Designing a helical minibinder for a HotDog ACOT-type domain

How does a small protein grip a surface where exposed hydrophobic side chains lie among carboxylates and backbone groups that need partners? It has to cover the greasy patches without leaving the polar groups stranded. That is the problem posed by this site on a HotDog ACOT-type domain-containing protein from Bacillota.

The target sequence: MQHWTKIPGLSQEDMETFFQNALLPGSELKHHGVIPQMDPVFVTCDFVKGTIDMAYHAQEWELNPENIMHGGIISTALDTSMGLLAHYYTHLSAPTVVTVTMNVTFLKPVLAGDIFHIQCQLDSLGRTLVTVKAEVRLERDDILAGIATATFMAVNE

The starting binder, 84 residues long: SDEELEEILEELAELELLFIEKQSALQKRFAEEQEKAEENGDGDPDEVEESFRKESKSLNKDYIRKRAEIREKLEEAKKKKKKS

Co-folded model of the target and the binder:
Amino acid sequence: MQHWTKIPGLSQEDMETFFQNALLPGSELKHHGVIPQMDPVFVTCDFVKGTIDMAYHAQEWELNPENIMHGGIISTALDTSMGLLAHYYTHLSAPTVVTVTMNVTFLKPVLAGDIFHIQCQLDSLGRTLVTVKAEVRLERDDILAGIATATFMAVNE
Amino acid sequence: SDEELEEILEELAELELLFIEKQSALQKRFAEEQEKAEENGDGDPDEVEESFRKESKSLNKDYIRKRAEIREKLEEAKKKKKKS
């Protein structure tokens, strides 16, 4: 049993509600900035395993001149998704997380119109530092299009 | 046309409202079923939770797929208007 399963106040039910409400249309995360433009959808999560699956639709404005999704935009989706997972496990003790490092490896292109999934896995949870890893998977054929790792810092102010 | 864009935007808004309603109803039903399982010993709380997770995942995946279809129609309609 992973140690994060014993954090008081957290559970699978709490996690489901947390992410579903955060990512519904009209939620606060979708009022301003880049997140509403990318418009992520919560798919599923696993509290015990420490996972979240978030889906994105590759939109016209996100493409480079070769009609392939910009790596920077995929990286922004990765940062958002991994950060939300880290935030969930720390939000009762710290109001926010900030990205310290993120490494992304692009393996296959994400094409116009693709639905892609960012599947995140909590790697370690310390008092201040949280490490997360993720995969980018295309819905049409479940091809692995990218991998990432990140470290976040839980901050109190 | 402007009328075509408005109809597509209305379609998207209707999808969003329906999705919110379905998720709200599912969460309410799950909360009731979970309380019965824990309070009365009727059913297995872990099985209720797994069933809820599967249904919620299915609703979310259906939503992203339908939303993507509508957004593709919206992009096509914008290209037609831009060319005229």
């Amino acid at each position: 049993m992973q140690h994060w399963t014993k954090i008081p106040g957290l559970s699978q039910e709490d996690m489901e509600t947390f992410f579903q409400n955060a990512l519904l249309p009209g939620s606060e995360l979708k009022h301003h900035g880049v997140i509403p433009q990318m418009d992520p959808v919560f798919v599923t999560c696993d509290f015990v395993k420490g996972t979240i699956d978030m889906a994105y639709h590759a939109q016209e404005w996100e493409l480079n001149p070769e009609n392939i999704m910009h790596g920077g935009i995929i990286s922004t989706a990765l940062d958002t998704s991994m950060g939300l997972l880290a935030h969930y496990y720390t939000h009762l003790s710290a109001p926010t997380v900030v990205t310290v490092t993120m490494n992304v490896t692009f393996l296959k292109p994400v094409l116009a119109g693709d639905i892609f999934h960012i599947q995140c896995q909590l790697d370690s949870l310390g008092r201040t530092l949280v490490t997360v890893k993720a995969e980018v998977r295309l819905e049409r054929d479940d091809i692995l299009a990218g991998i990432a790792t990140a470290t976040f810092m839980a901050v109190n102010e | 046309s402007d009328e075509e864009l408005e109809e597509i935007l209305e379609e998207l808004a209707e999808l969003e409202l329906l999705f919110i309603e379905k998720q709200s109803a599912l969460q309410k039903r799950f909360a009731e079923e979970q309380e019965k399982a824990e309070e009365n010993g009727d059913g297995d709380p872990d099985e209720v939770e797994e069933s809820f997770r599967k249904e919620s995942k299915s609703l979310n995946k259906d939503y992203i797929r339908k939303r993507a279809e509508i957004r593709e129609k919206l992009e096509e309609a914008k290209k037609k208007k831009k060319k005229s």

Helix 1 of the binder meets a target helix and the loop carrying target L24 and P25. Helix 2 crosses the target's strands at V41, V43 and I115, with acidic target residues toward both ends. Every structure and outcome here is a computational prediction, untested by experiment. Each mutant is made from, and compared with, the best design so far, which we call the template.

1. On helix 2, binder K61 rests against target V43, and binder R65 forms a salt bridge with target E139. What do K61->F and R65->M together do to binding? They are predicted to impair it severely, and the mutant finds no reliable placement. Losing the salt bridge may be costly, or the rigid ring may fit poorly, but the pair cannot tell us which.

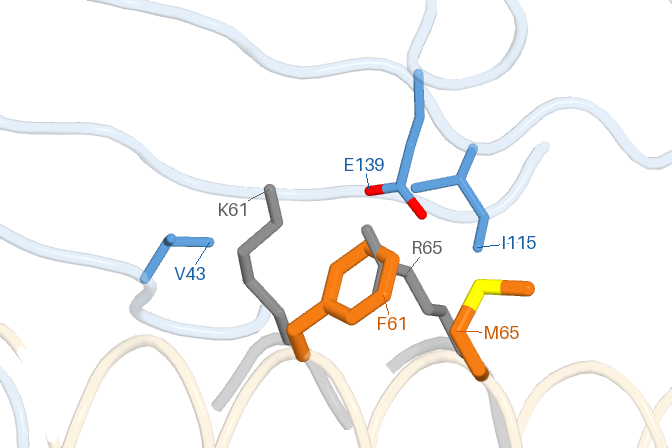
Binder K61->F and R65->M beside target V43, I115 and E139, with old side chains gray, new ones orange and target residues blue. Only one of the repeated predictions is pictured each time, with dashes for its possible hydrogen bonds; some don't hold up in repeat predictions, and the text doesn't count them.

2. Binder Q27, on helix 1, grazes target Q20 and N21. Binder R71, on helix 2, pairs with target D39, touches target H57 and hydrogen bonds to target Q59. Is it true that Q27->S with R71->E changes binding very little? False; predicted binding deteriorates sharply, and no dependable pose emerges. A carboxylate facing target D39 plausibly turns attraction into repulsion, though the serine may share the blame.

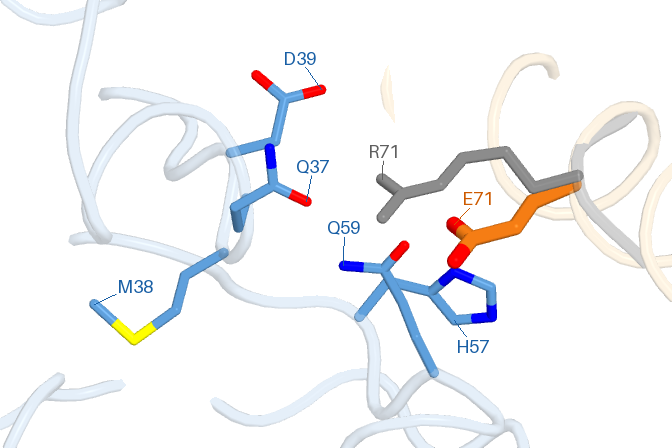
Binder R71->E with target Q37, M38, D39, H57 and Q59.

3. Binder F19, on helix 1, lies against target L24 and P25, while binder S56, on helix 2, only brushes target E16, Q20 and V43. Would F19->W with S56->E hurt how the binder sticks? Yes, it is predicted to hurt badly, leaving the bound arrangement uncertain. Both side chains grow, so either could crowd the interface, and the glutamate might also repel target E16.

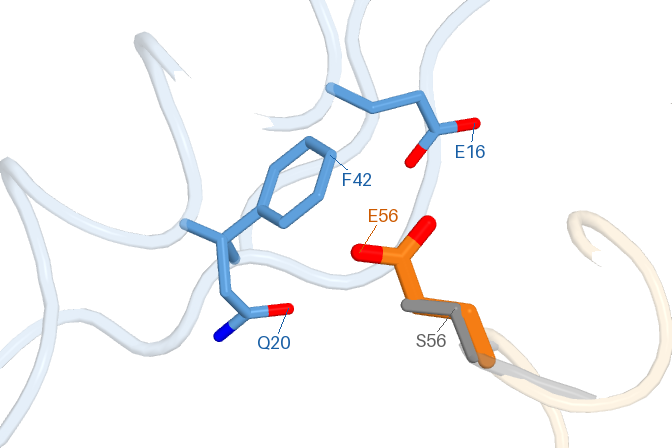
Binder S56->E with target E16, Q20 and F42.

4. Consider binder Q27 alone, with its faint contact to target Q20 and N21. Is Q27->L a good idea or a bad one? A bad one, by prediction: binding drops steeply, with no convincing pose. The old contacts are too slight to explain so large a loss. Perhaps a hydrocarbon sits poorly beside two target amides that it cannot hydrogen bond with.

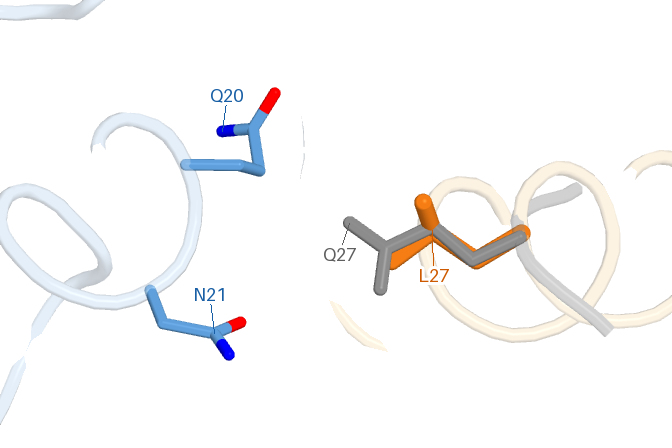
Binder Q27->L beside target Q20 and N21.

5. Binder Y63, on helix 2, leans on target V41. Does the Y63->F mutant hold on as well as before? Yes, and it is predicted to hold better. The ring now touches target P25 as well as V41, suggesting that this nonpolar spot prefers a ring without a hydroxyl. Elsewhere, binder R53 gains a salt bridge to target E16 and binder I64 reaches target Y56, while binder R71 loses its contact with target H57 and its hydrogen bond to target Q59. This mutant becomes the template.

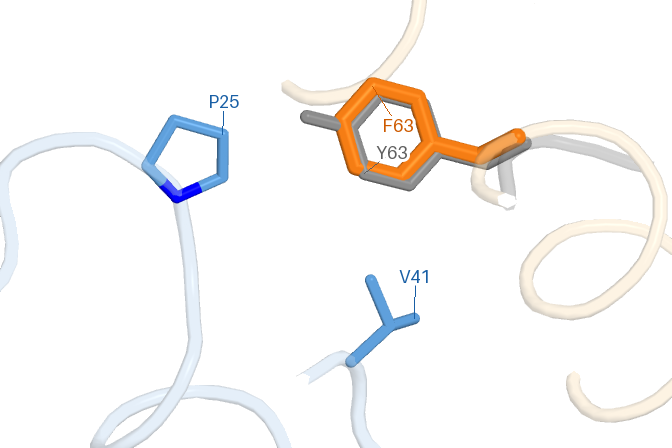
Binder Y63->F beside target P25 and V41.

6. Binder F19 still covers target L24 and P25. Is binding preserved, improved or reduced after F19->H? It is greatly reduced in the prediction. The histidine keeps no stable contact, binder E16 leaves target P25, and binder R53 no longer rests on target Q12. A smaller, more polar ring is probably a poor partner for leucine and proline, whose side chains offer only hydrocarbon.

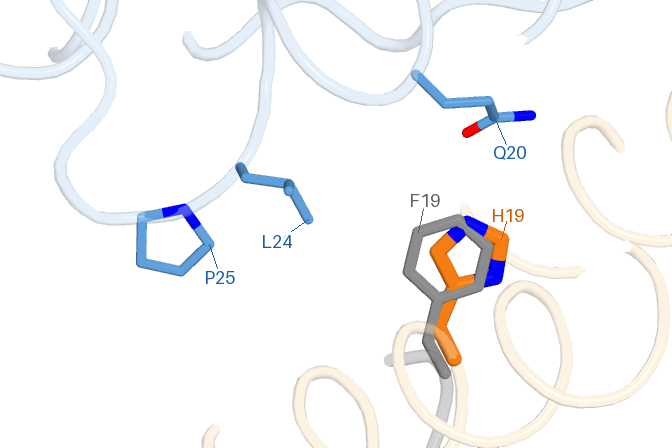
Binder F19->H with target Q20, L24 and P25.

7. Suppose the binder residue over target L24 and P25 stays hydrophobic. What does F19->V do to binding? It strongly impairs predicted binding, and the mutant has no well-defined pose. Hydrophobicity alone seems insufficient: valine probably lacks the reach and broad face of phenylalanine.

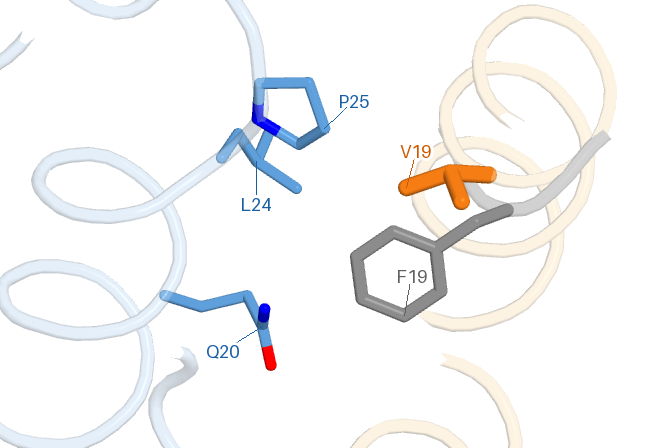
Binder F19->V with target Q20, L24 and P25.

8. Binder K61 lies against target V43. True or false: does K61->L leave binding much as it is? False; predicted binding improves. Leucine touches the same valine, likely giving it a better nonpolar partner while also favoring the helix. The lysine's charge appears dispensable, and L61 joins F63 in the template.

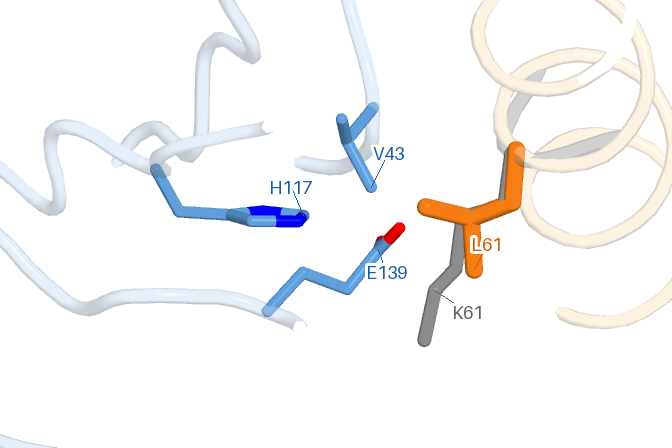
Binder K61->L with target V43, H117 and E139.

9. Binder E72, on helix 2, both presses against target H57 and hydrogen bonds to it. Would E72->D hurt the grip? No, the prediction shows no real effect. The shorter aspartate gives up the packing but keeps the hydrogen bond, so that packing probably contributes little. The template keeps E72.

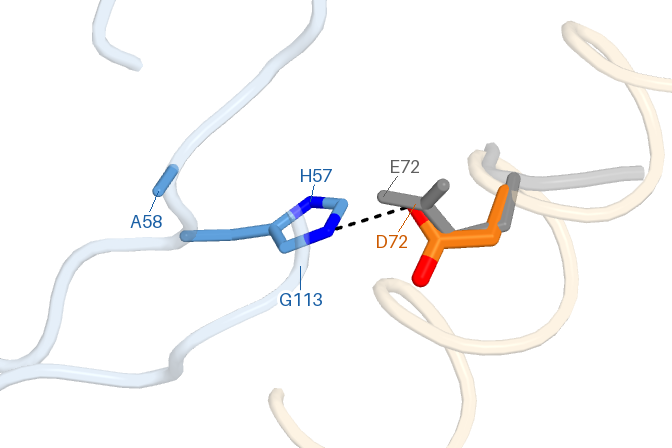
Binder E72->D with target H57, A58 and G113.

10. Binder A68, on helix 2, tucks against target H57 and I115. Is A68->Y a good idea or a bad one for binding? A bad one; computed binding falls a long way. Tyrosine touches target H57 and G113 but misses I115. Binder R65 also loses contact with target I115, and binder E72 loses its hold on target H57. The likely reading is that a methyl group fits where a large ring disturbs its neighbors.

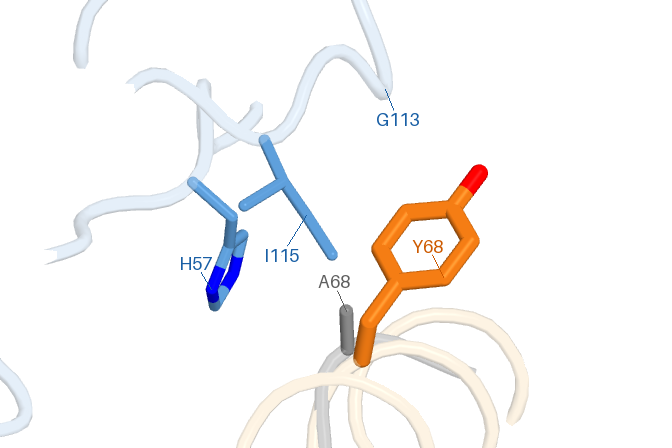
Binder A68->Y with target H57, G113 and I115.

11. Binder F19 sits on target L24 and P25, and binder R71 lies against target D39 in a salt bridge. Does a mutant with F19->R and R71->N hold on as well as the template? No, it is predicted to hold far less well, and its placement is unresolved. One substitution brings charge to a nonpolar patch and the other removes a charge pair; either could account for the loss.

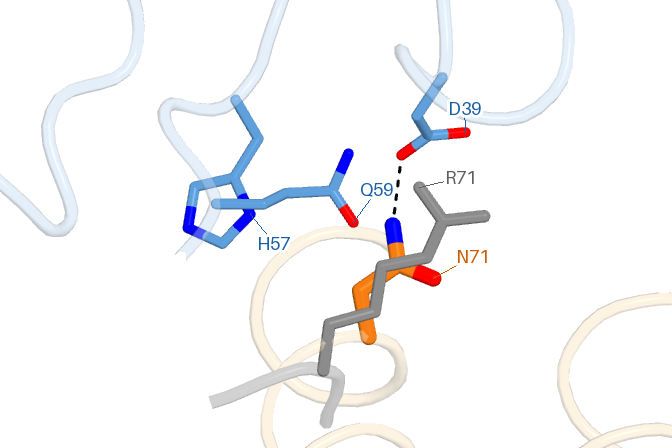
Binder R71->N with target D39, H57 and Q59.

12. Binder Q27 skims target Q20 and N21, and binder E75, on helix 2, touches target E60. Is binding preserved, improved or reduced after Q27->S with E75->F? Predicted binding is reduced. Serine makes no lasting contact, phenylalanine still touches target E60, and binder K79 loses its salt bridge to that glutamate. The lost bridge may matter, as may the shortening at position 27, but the two substitutions cannot be separated.

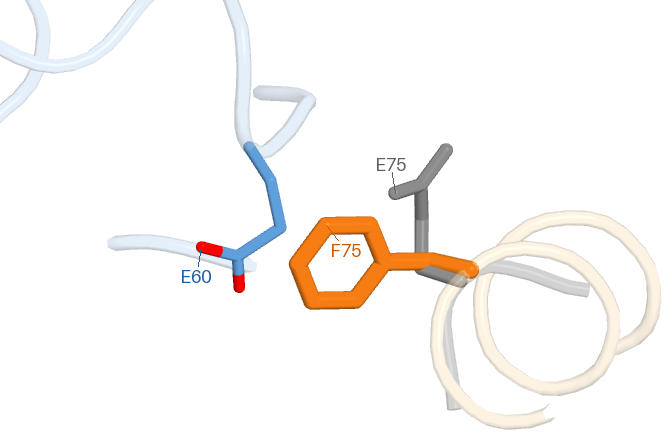
Binder E75->F beside target E60.

13. On helix 2, binder R53 lies along target Q12 and E16, pairing with the latter's charge, and binder L61 meets target V43. What do R53->L and L61->F do to binding? They impair it heavily in the prediction, which yields no trustworthy pose. Leucine cannot replace the salt bridge, a plausible cause. Both mutants carrying F61 also fare badly, although neither tests that ring alone.

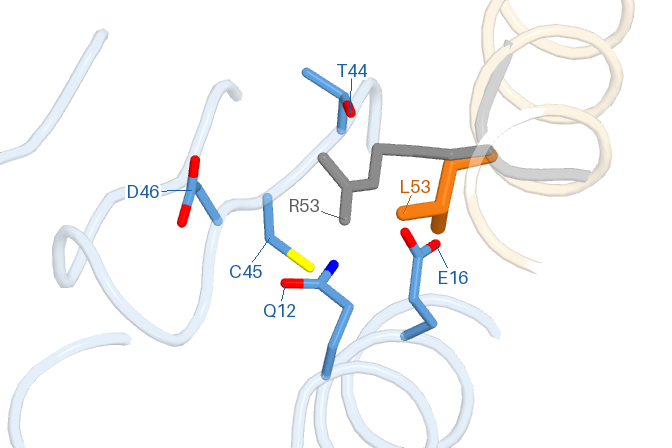
Binder R53->L with target Q12, E16, T44, C45 and D46.

14. Binder N60, on helix 2, nestles against target F42 and V43, hydrogen bonding to their backbone and to target Q20. Is it true that N60->I makes little difference? False; modelled binding deteriorates drastically, with no settled pose. Isoleucine is similar in size, but its side chain can neither donate nor accept a hydrogen bond, so it probably leaves those target groups without partners.

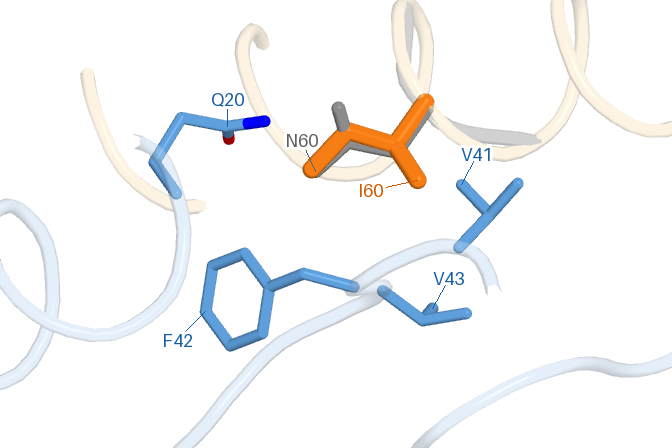
Binder N60->I with target Q20, V41, F42 and V43.

15. Return to binder E72, which touches and hydrogen bonds to target H57. Would E72->M hurt how the binder sticks? No, it is expected to have no real effect. Methionine only grazes the histidine, binder R71 stops packing against target D39, and binder K79 loses its bridge to target E60. The hydrogen bond at position 72 thus seems optional, and losing the K79 bridge need not be costly in itself. The template stays as it is.

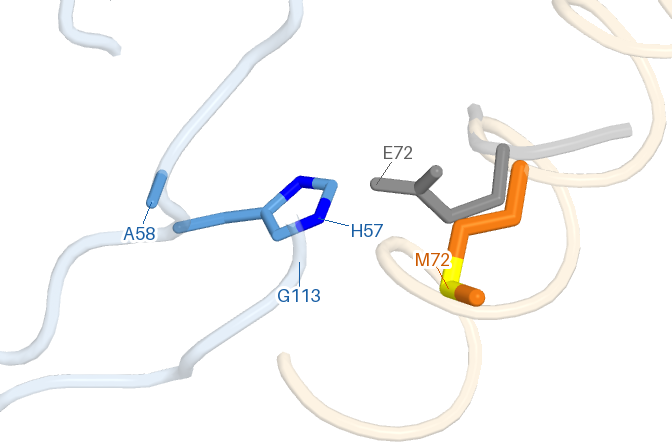
Binder E72->M with target H57, A58 and G113.

16. Binder Q23, on helix 1, touches and hydrogen bonds to target Q20, while binder E49, on helix 2, sits near target E16. Is Q23->V with E49->R a good idea or a bad one? A good one; predicted affinity rises. Valine contacts target Q20 and L24, and arginine lies against target E13 in a salt bridge. Binder Q27 gains a hydrogen bond to target N21, while binder S56 loses one to target Q20. Added nonpolar contact and a switch from repulsion to attraction may both help, but neither is tested alone. Both substitutions enter the template.

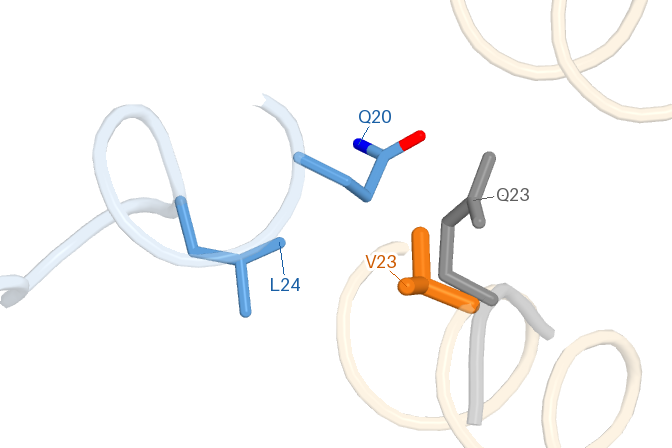
Binder Q23->V beside target Q20 and L24.

17. Binder I8, on helix 1, has no regular contact with the target. Does the I8->L mutant hold on as well as before? Yes, about as well, by prediction. Leucine also stays clear of the target, so this conservative exchange presumably leaves the interface undisturbed. The template keeps I8.

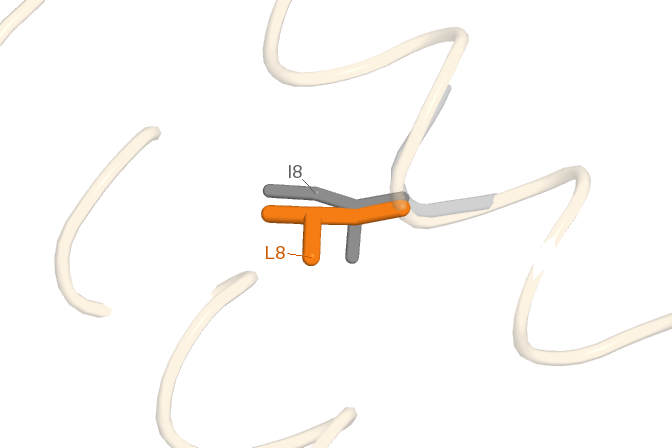
Binder I8->L, with no target residue close enough to be drawn.

The best design overall is the mutant from step 16, which carries Q23->V, E49->R, K61->L and Y63->F and is predicted to bind far better than the start.

Its sequence: SDEELEEILEELAELELLFIEKVSALQKRFAEEQEKAEENGDGDPDEVRESFRKESKSLNLDFIRKRAEIREKLEEAKKKKKKS

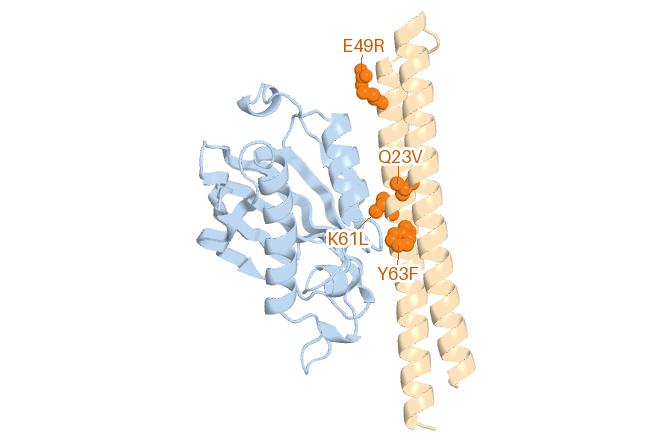
The whole final complex, with the target pale blue, the binder pale orange and side chains that differ from the start as orange spheres.

So what does this target want from a binder? The predictions favor a closely fitted nonpolar center: phenylalanine at binder position 19 over target L24 and P25, phenylalanine at 63 against target P25 and V41, leucine at 61 on target V43, and a small residue at 68. Binder I64 also lies across the target's strands, though it is never varied. Within that center they favor an amide, binder N60, to hydrogen bond with the target's backbone.

Around it, the favored design answers acids with arginines. Binder R49 meets target E13, R53 meets target E16 and D46, R65 meets target E139, and R67 and R71 meet target D39. Support for these, and for binder V23, comes from modelled contacts and paired substitutions, so their individual worth is uncertain. Binder positions 8 and 72 tolerate the changes tried.

The predictions argue against a smaller or more polar residue at binder position 19, a bulky ring at 68, and a hydrocarbon in place of the amide at 27 or 60. Less directly, they also discourage removing or reversing the positive charges that face the target's carboxylates.